# Editing an antibody Fv against a T6SS amidase immunity protein

The starting design is an antibody Fv modelled against a type VI secretion system (T6SS) amidase immunity protein from Flavobacteriales.

Target sequence: MGIKMISTALCVFFSTIITAQTESVILKKYALHKCLSDNYKSADPSFISHDYSASYMFQIKNADYNKLNLLDKHIEETTSDYYKMGITENLEDSKANYIFWHCMDFYESKELNNYIRKLIGVTTKKKTSKK

Starting design: VH: QVQLVQSGAEVKKPGSSVKVSCKASGGTSTNYYIHWVRQAPGQGLEWIGRINPSRGSTNYNQKFKGRATITADKSTSTAYMELSSLRSEDTAVYYCARTKSSYSLALHYWGQGTLVTVSS VL: QIQLTQSPSSLSASVGDRVTITCSASSSVVVVYWYQQKPGKAPKAWIYYTDDLESGVPSRFSGSGSGTDYTLTISSLQPEDFATYYCQQGDDFPGTFGGGTKVEIK

Computed backbone of the complex, before any changes:
């Protein structure tokens, strides 16, 4: 009686939630790789030069180049000095860094999550829903 | 918790230089950016540049074309902004400011401001 | 470099009025930040990420917007809200500020 309608509505609702989370996760992974790549260019270019994880998202999702350009600028402004963060004077390795730690903290941050939510248009949905 | 205390007001002649200090206290992080922002009388806010005191790395607003020099002494947690070849239009309150965290671009902590007056 | 235009440059309103301040960017940005500045004081961070209120900011304040058009709204103006409000974008380094909107209480 209502079973078909309930099943259809549930599938649509579930699909929508999964899609939104997937885009957010993909953009966060992109941001993590950009953080690592940009900072390793300064610290150890050979470590990261063959990792194409940022480009991989173009194989699994249509990219919005305008959004990515905005995200790239945000990442650069936020993380551009991570390769210099931390105390390394007591280490024997002249190339010592903590890039992975700082980029993971960035990846996990509420700030990046808030930025990406605005970037993917969550505000646009709020604007149309009224109350 | 984090506090930024700036040096006192200065009166300068055109063509001279000024160096404003900003001492950070409180908090436990050694890796943060100190930003410099100025405000001319009756005008808005203008970003000058920033420094990471731990590493000495800097970024500048192109408008200041090497007239601004931002430095830091990490042992005293003090940042400095020097502006050379002063003109009357450089008369402003100069603020230092800091982000809340290394993941944020918003300027949460502000110094009290330093009035620099450039007059003949 | 992205330019931010605030409107109006100043306004006078009565206690209890709804006040809306706009911030228009010369090209699309993702978020803006808002600062409150009282005469003779340093700015205070007020709204982050377009619509997140800083701790201690009264709930009568709200932010909204996307793309090129952003607003700060005070739902019921209070005497302590007399200040100048600045928007800032951080998407195009160096971050730029709007020209400010001075709110005066009648």
């Amino acid at each position: 009686m209502g079973i078909k309608m309930i099943s259809t509505a549930l599938c649509v609702f579930f699909s929508t939630i999964i899609t939104a989370q997937t885009e957010s996760v993909i953009l966060k992974k992109y941001a993590l790789h950009k953080c690592l790549s940009d900072n390793y260019k300064s610290a150890d270019p050979s470590f990261i030069s063959h990792d194409y994880s940022a480009s991989y998202m173009f194989q699994i999702k249509n990219a919005d180049y305008n959004k990515l350009n905005l995200l790239d600028k945000h990442i650069e402004e936020t993380t551009s000095d991570y390769y210099k963060m931390g105390i390394t004077e007591n280490l024997e390795d002249s190339k010592a860094n903590y890039i992975f730690w700082h980029c993971m903290d960035f990846y996990e941050s509420k700030e990046l999550n808030n930025y990406i939510r605005k970037l993917i248009g969550v505000t646009t949905k709020k604007k149309t829903s009224k109350k | 918790q984090v506090q930024l205390v700036q040096s006192g007001a200065e009166v300068k002649k055109p063509g001279s230089s000024v160096k404003v200090s900003c001492k950070a206290s409180g908090g436990t992080s050694t890796n943060y950016y100190i930003h410099w922002v100025r405000q001319a009388p009756g005008q808005g806010l203008e970003w000058i540049g920033r420094i990471n005191p731990s590493r000495g790395s800097t970024n500048y607003n192109q408008k200041f074309k090497g007239r601004a020099t931002i430095t830091a002494d990490k042992s005293t947690s003090t940042a400095y902004m020097e502006l050379s070849s002063l003109r009357s239009e450089d008369t402003a309150v100069y603020y230092c400011a800091r982000t809340k965290s290394s993941y944020s671009l918003a300027l949460h902590y502000w110094g009290q401001g330093t009035l620099v007056t450039v007059s003949s | 470099q992205i330019q931010l235009t605030q409107s109006p440059s100043s306004l006078s309103a009565s206690v209890g009025d709804r006040v809306t301040i706009t911030c228009s960017a010369s090209s699309s940005v993702v978020v803006v930040y808002w600062y409150q500045q009282k005469p003779g004081k340093a700015p205070k961070a007020w709204i982050y990420y377009t619509d997140d209120l800083e701790s201690g900011v009264p709930s009568r304040f709200s932010g909204s917007g996307s793309g090129t058009d952003y607003t700060l709204t005070i739902s019921s103006l209070q005497p302590e809200d007399f200040a100048t409000y600045y928007c800032q974008q951080g998407d195009d380094f160096p971050g730029t500020f709007g020209g400010g909107t001075k709110v005066e209480i009648k």

All structures and outcomes here are computed predictions, with no experiment behind them. Binder residues carry H: for the heavy chain or L: for the light chain, and target residues have no prefix. Numbering is sequential along each chain.

The Fv sits across target helices and an adjoining loop. CDR-H2 hydrogen-bonds to Asp81 and Lys84 in that loop, while CDR-H3 reaches Glu77 and the surface around Phe106. In the light chain, L:Val30 rests against Leu70, Tyr115, Lys118 and Leu119, and L:Asp51 forms a salt bridge with Lys118. Each step is compared with the parent sequence, the best design up to that point.

## Step 1: H:Y103L

This edit is predicted to be damaging and is dropped. In CDR-H3, H:Tyr103 hydrogen-bonds to Asp105 and lies against Asp105, Phe106, Ser109 and Glu111. Leucine lacks both the flat ring and the polar tip, but the variant cannot be placed reliably, so its contacts are unknown.

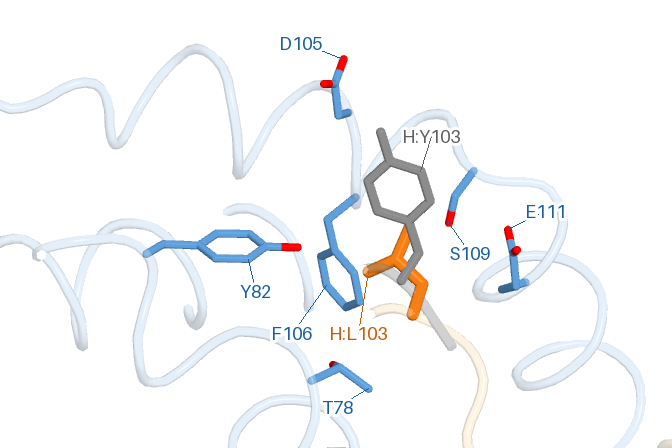
H:Y103L near Asp105, Phe106 and Glu111, with the old side chain gray, the new one orange and target residues blue. Here and below, any dashes link polar atoms that lie close in one sampled model; the description keeps to bonds found in a majority of the models.

## Step 2: H:Y103H

Histidine is predicted to be tolerated, and the parent sequence stays. It covers the same target residues as tyrosine and hydrogen-bonds to Tyr82 instead of Asp105, while H:Ser102 loses its backbone bond to Tyr82. A flat, polar ring may matter more than the particular hydrogen bond.

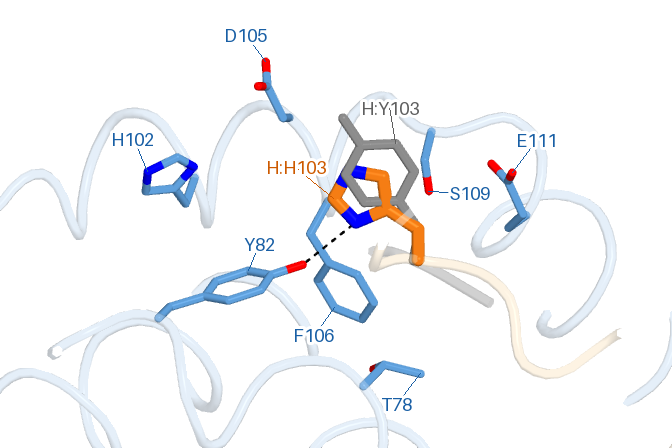
H:Y103H with Tyr82, Asp105, Phe106 and Glu111.

## Step 3: H:L105Y

The variant ranks lower, so leucine remains. H:Leu105 in CDR-H3 leans on Glu77 of a target helix. Tyrosine may be too bulky here, although there is no dependable model of its placement to confirm that.

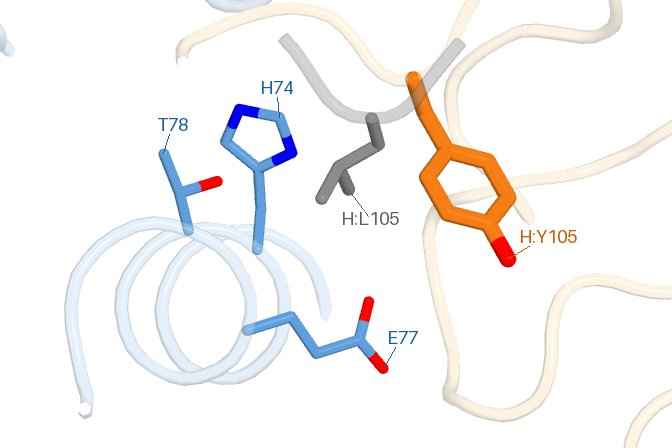
H:L105Y beside His74, Glu77 and Thr78.

## Step 4: H:Y103R

Arginine ranks lower and is discarded. A positive charge might seem suited to Asp105 and Glu111, which the tyrosine contacts, yet the modelled complex is too uncertain to interpret. Taken with leucine and histidine, the result suggests a preference for an aromatic ring.

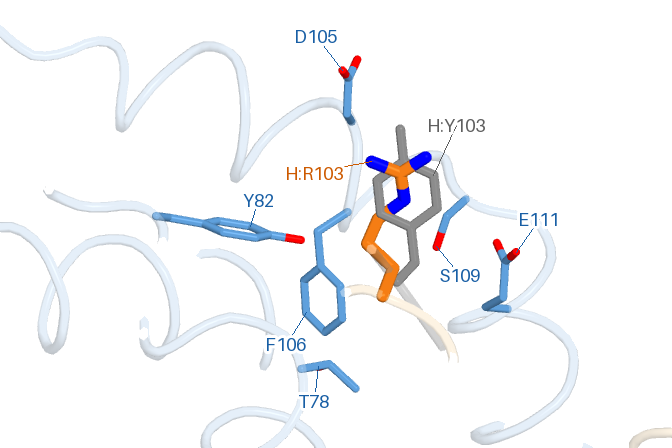
H:Y103R near Asp105, Phe106, Ser109 and Glu111.

## Step 5: H:R55S

This edit is predicted to be advantageous and enters the parent sequence. In CDR-H2, arginine lies along Lys84 and hydrogen-bonds to its backbone. Serine still touches Lys84, but also contacts and hydrogen-bonds to Asp81. H:Ser57 settles against Asp81 too, while H:Ser102 loses its bond to Tyr82. A small hydroxyl group plausibly fits the aspartate better and avoids placing a positive charge beside a lysine.

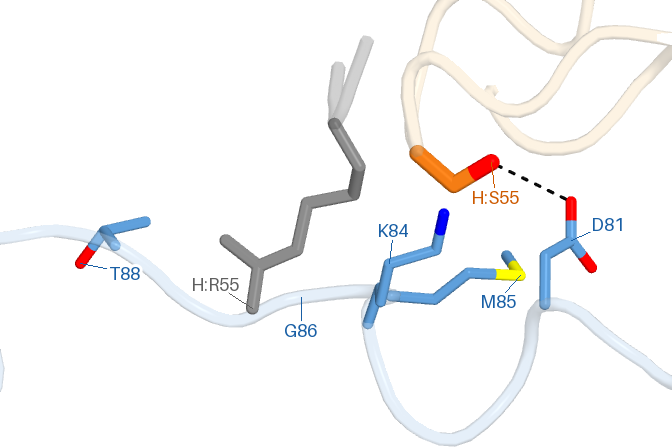
H:R55S with Asp81, Lys84 and Met85.

## Step 6: L:S28L

Leucine ranks higher and is carried forward. The CDR-L1 serine only grazes Leu70, Thr123 and Lys125, whereas leucine packs against Thr124. Elsewhere, L:Asp91 gains a hydrogen bond to Tyr115. The larger nonpolar side chain probably fills space that serine leaves open.

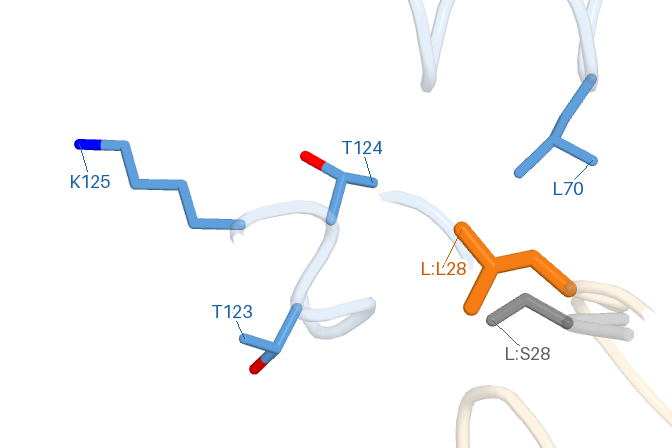
L:S28L among Leu70, Thr123, Thr124 and Lys125.

## Step 7: L:Y49I

The ranking is essentially unchanged, and tyrosine stays. L:Tyr49 in CDR-L2 covers Glu111 and Asn114. Isoleucine keeps only the Asn114 contact, and H:Ser101 loses its hydrogen bond to Glu111, so these interactions with Glu111 appear dispensable.

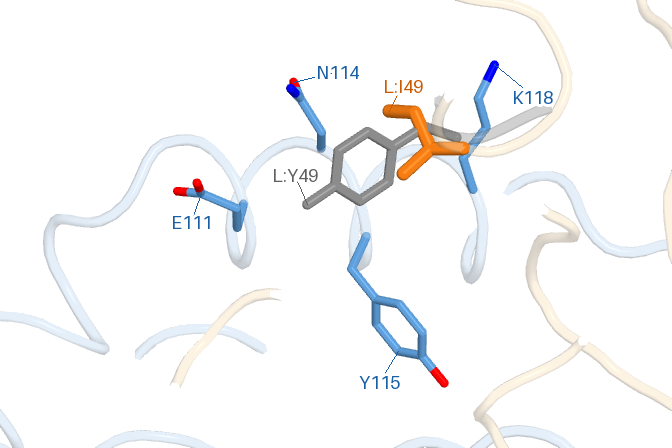
L:Y49I beside Glu111 and Asn114.

## Step 8: L:Y49S

Serine is also predicted to be tolerated, without displacing the parent sequence. The ring's packing and the H:Ser101 bond to Glu111 disappear, but serine hydrogen-bonds to Lys118 through both backbone and side chain, and H:Leu105 gains contact with His74 and Thr78. Gains and losses may roughly cancel.

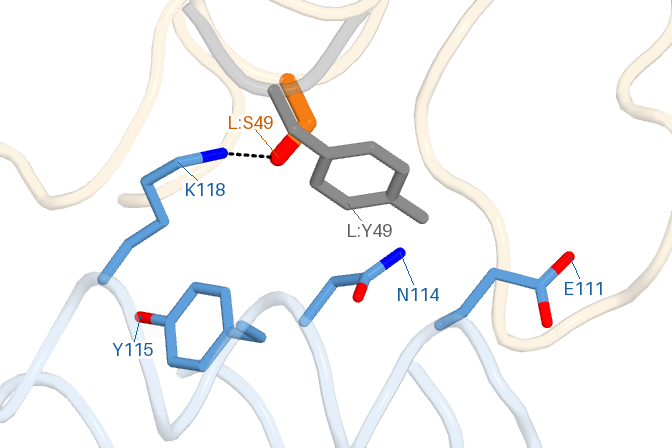
L:Y49S with Glu111, Asn114 and Lys118.

## Step 9: H:N31S + H:S102P

The pair ranks higher, and both edits join the parent sequence. In CDR-H1, H:Asn31 rests on Met85, which serine scarcely reaches. In CDR-H3, H:Ser102 has only marginal contact with Thr78 and Tyr82, and proline merely brushes Thr78. These contacts do not explain the gain. Proline may stiffen the loop, but neither edit can be credited alone.

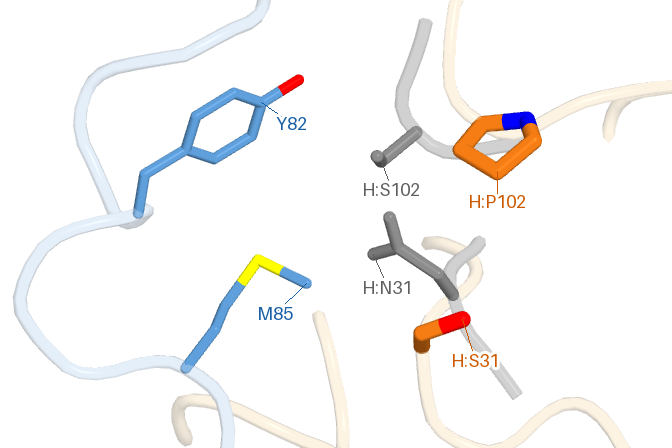
H:N31S + H:S102P with Tyr82 and Met85.

## Step 10: H:Y33E + L:D91S

Together these edits are predicted to be damaging, and neither is kept. H:Tyr33 in CDR-H1 hydrogen-bonds to Asp81, whereas glutamate brings a like charge close to it. L:Asp91 in CDR-L3 touches and hydrogen-bonds to Tyr115, whereas serine only skims Lys73 and Glu77.

Neighbouring contacts also shift: H:Arg50 trades its bond to the Glu77 backbone for a salt bridge with Asp81, and H:Ser57 loses its packing on Asp81 and a bond to Lys84. Charge repulsion and the lost Tyr115 bond are both plausible causes, but cannot be separated.

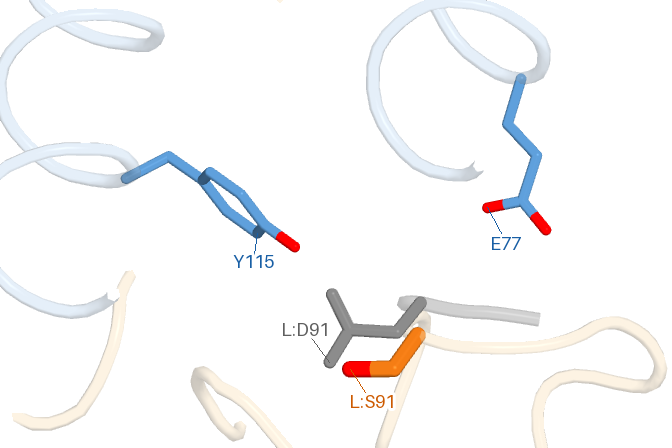
L:D91S with Glu77 and Tyr115.

## Step 11: L:L28W

Tryptophan ranks lower, so leucine is retained. In the current parent sequence, L:Leu28 contacts both Leu70 and Thr124. Tryptophan meets Val122 instead, and a new salt bridge from L:Asp92 to Lys73 apparently does not compensate. With serine also below leucine, a medium-sized nonpolar group seems to fit best.

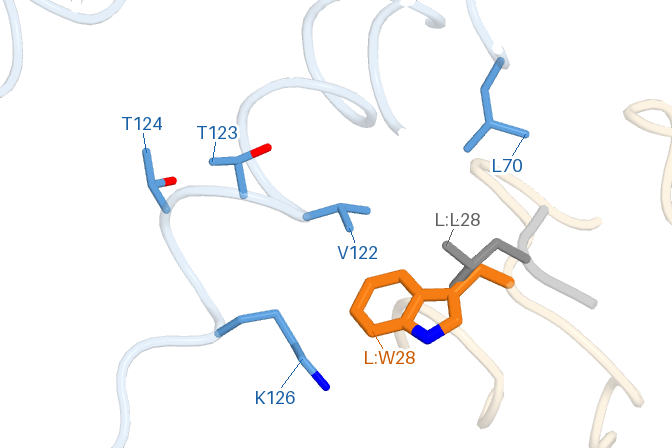
L:L28W near Leu70, Val122 and Thr124.

## Step 12: L:V31L

This edit is predicted to be tolerated but is not adopted. The CDR-L1 valine touches Lys118, and the longer leucine reaches Tyr115 as well. The added contact brings no evident benefit.

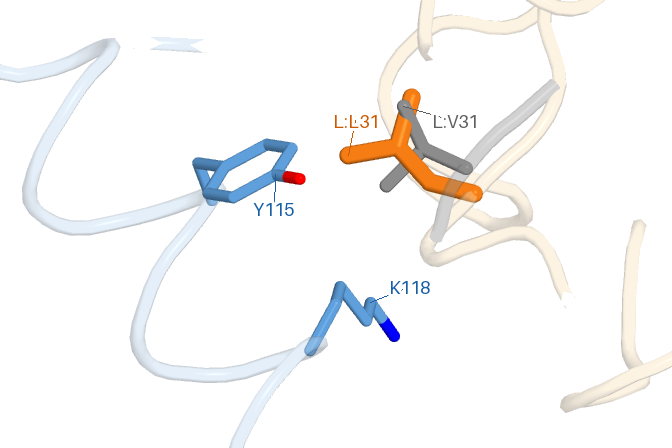
L:V31L beside Tyr115 and Lys118.

## Step 13: L:V30L + L:D92A

The combination ranks lower and is set aside. In CDR-L1, leucine keeps the valine's contacts with Leu70, Tyr115 and Leu119 but exchanges Lys118 for Lys67. In CDR-L3, the aspartate sits at the fringe of Lys73 and Glu77, while alanine packs against Lys73. L:Leu28 also gains contact with Asn66, and the L:Asp91 backbone bonds to His74. Extra bulk in a snug site, or the loss of negative charge near Lys73, could be responsible.

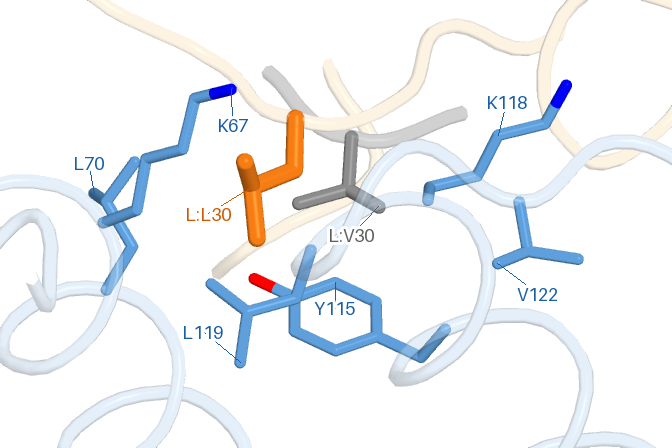
L:V30L among Lys67, Leu70, Tyr115, Lys118 and Leu119.

## Step 14: H:S54Y

The variant ranks about level with the parent sequence, which stands. The CDR-H2 serine hardly reaches Lys84, Met85 and Gly86, while tyrosine lies over Met85 and Gly86. There seems to be room for a ring here, but little reward.

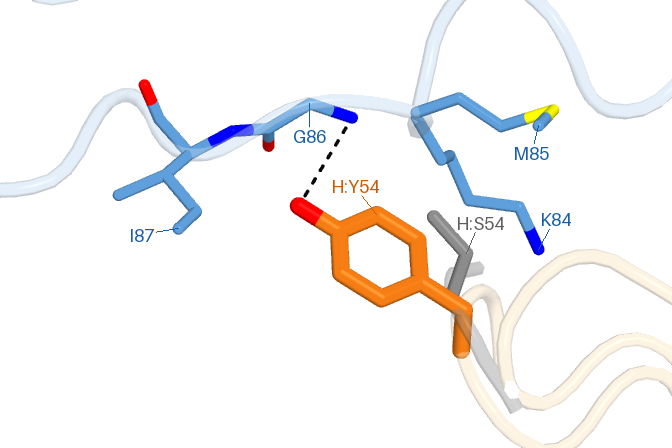
H:S54Y with Lys84, Met85 and Gly86.

## Step 15: H:S104H

Histidine is predicted to be tolerated, and serine is kept. The edit turns a glancing CDR-H3 contact with Glu111 into closer packing, again showing that more contact need not raise a design's rank.

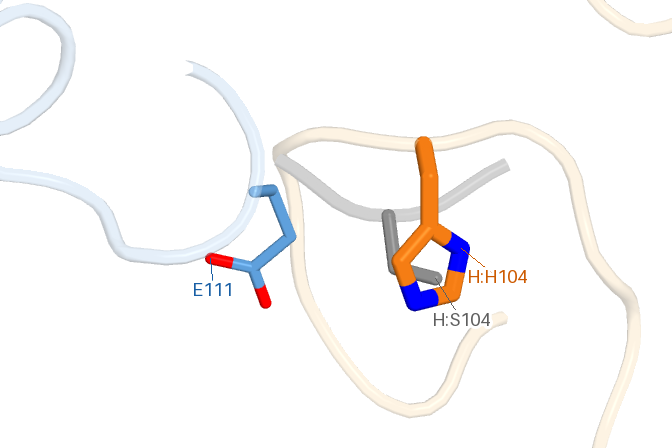
H:S104H beside Glu111.

## The final design: H:N31S + H:R55S + H:S102P + L:S28L

The best design overall is the parent sequence established in step 9. It ranks far higher than the start, and its interface is predicted with moderate confidence.

Final design: VH: QVQLVQSGAEVKKPGSSVKVSCKASGGTSTSYYIHWVRQAPGQGLEWIGRINPSSGSTNYNQKFKGRATITADKSTSTAYMELSSLRSEDTAVYYCARTKSPYSLALHYWGQGTLVTVSS VL: QIQLTQSPSSLSASVGDRVTITCSASSLVVVVYWYQQKPGKAPKAWIYYTDDLESGVPSRFSGSGSGTDYTLTISSLQPEDFATYYCQQGDDFPGTFGGGTKVEIK

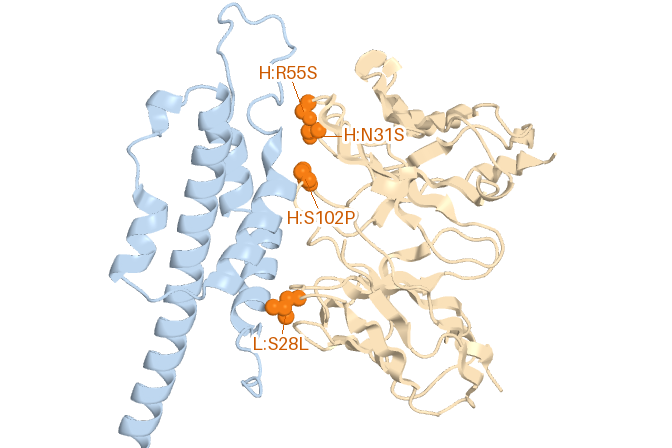
The final complex, with the target pale blue, the binder pale orange and the side chains from H:N31S + H:R55S + H:S102P + L:S28L as orange spheres.

## What this target wants from a binder

Around Asp81, the predictions favor neutral hydrogen-bond donors: H:Tyr33, H:Asn52 and a small H:Ser55. Against Asp105, Phe106, Ser109 and Glu111, they favor an aromatic ring at H:103, either tyrosine or histidine. H:Ser31 and H:Pro102 are supported only as a pair.

In the light chain, the favored design places the moderately sized, nonpolar L:Leu28 and L:Val30 around Leu70. It also keeps L:Asp51 paired with Lys118, L:Asp91 bonded to Tyr115 and L:Phe93 against Glu77, though no edit isolates these contributions. Positions L:31, L:49, H:54 and H:104 accept the substitutions tried without clear gain.

The predictions argue against leucine or arginine at H:103, arginine at H:55, and large rings at H:105 or L:28. They also disfavor L:V30L + L:D92A, as well as H:Y33E + L:D91S, which puts an acid beside Asp81 while giving up the bond to Tyr115.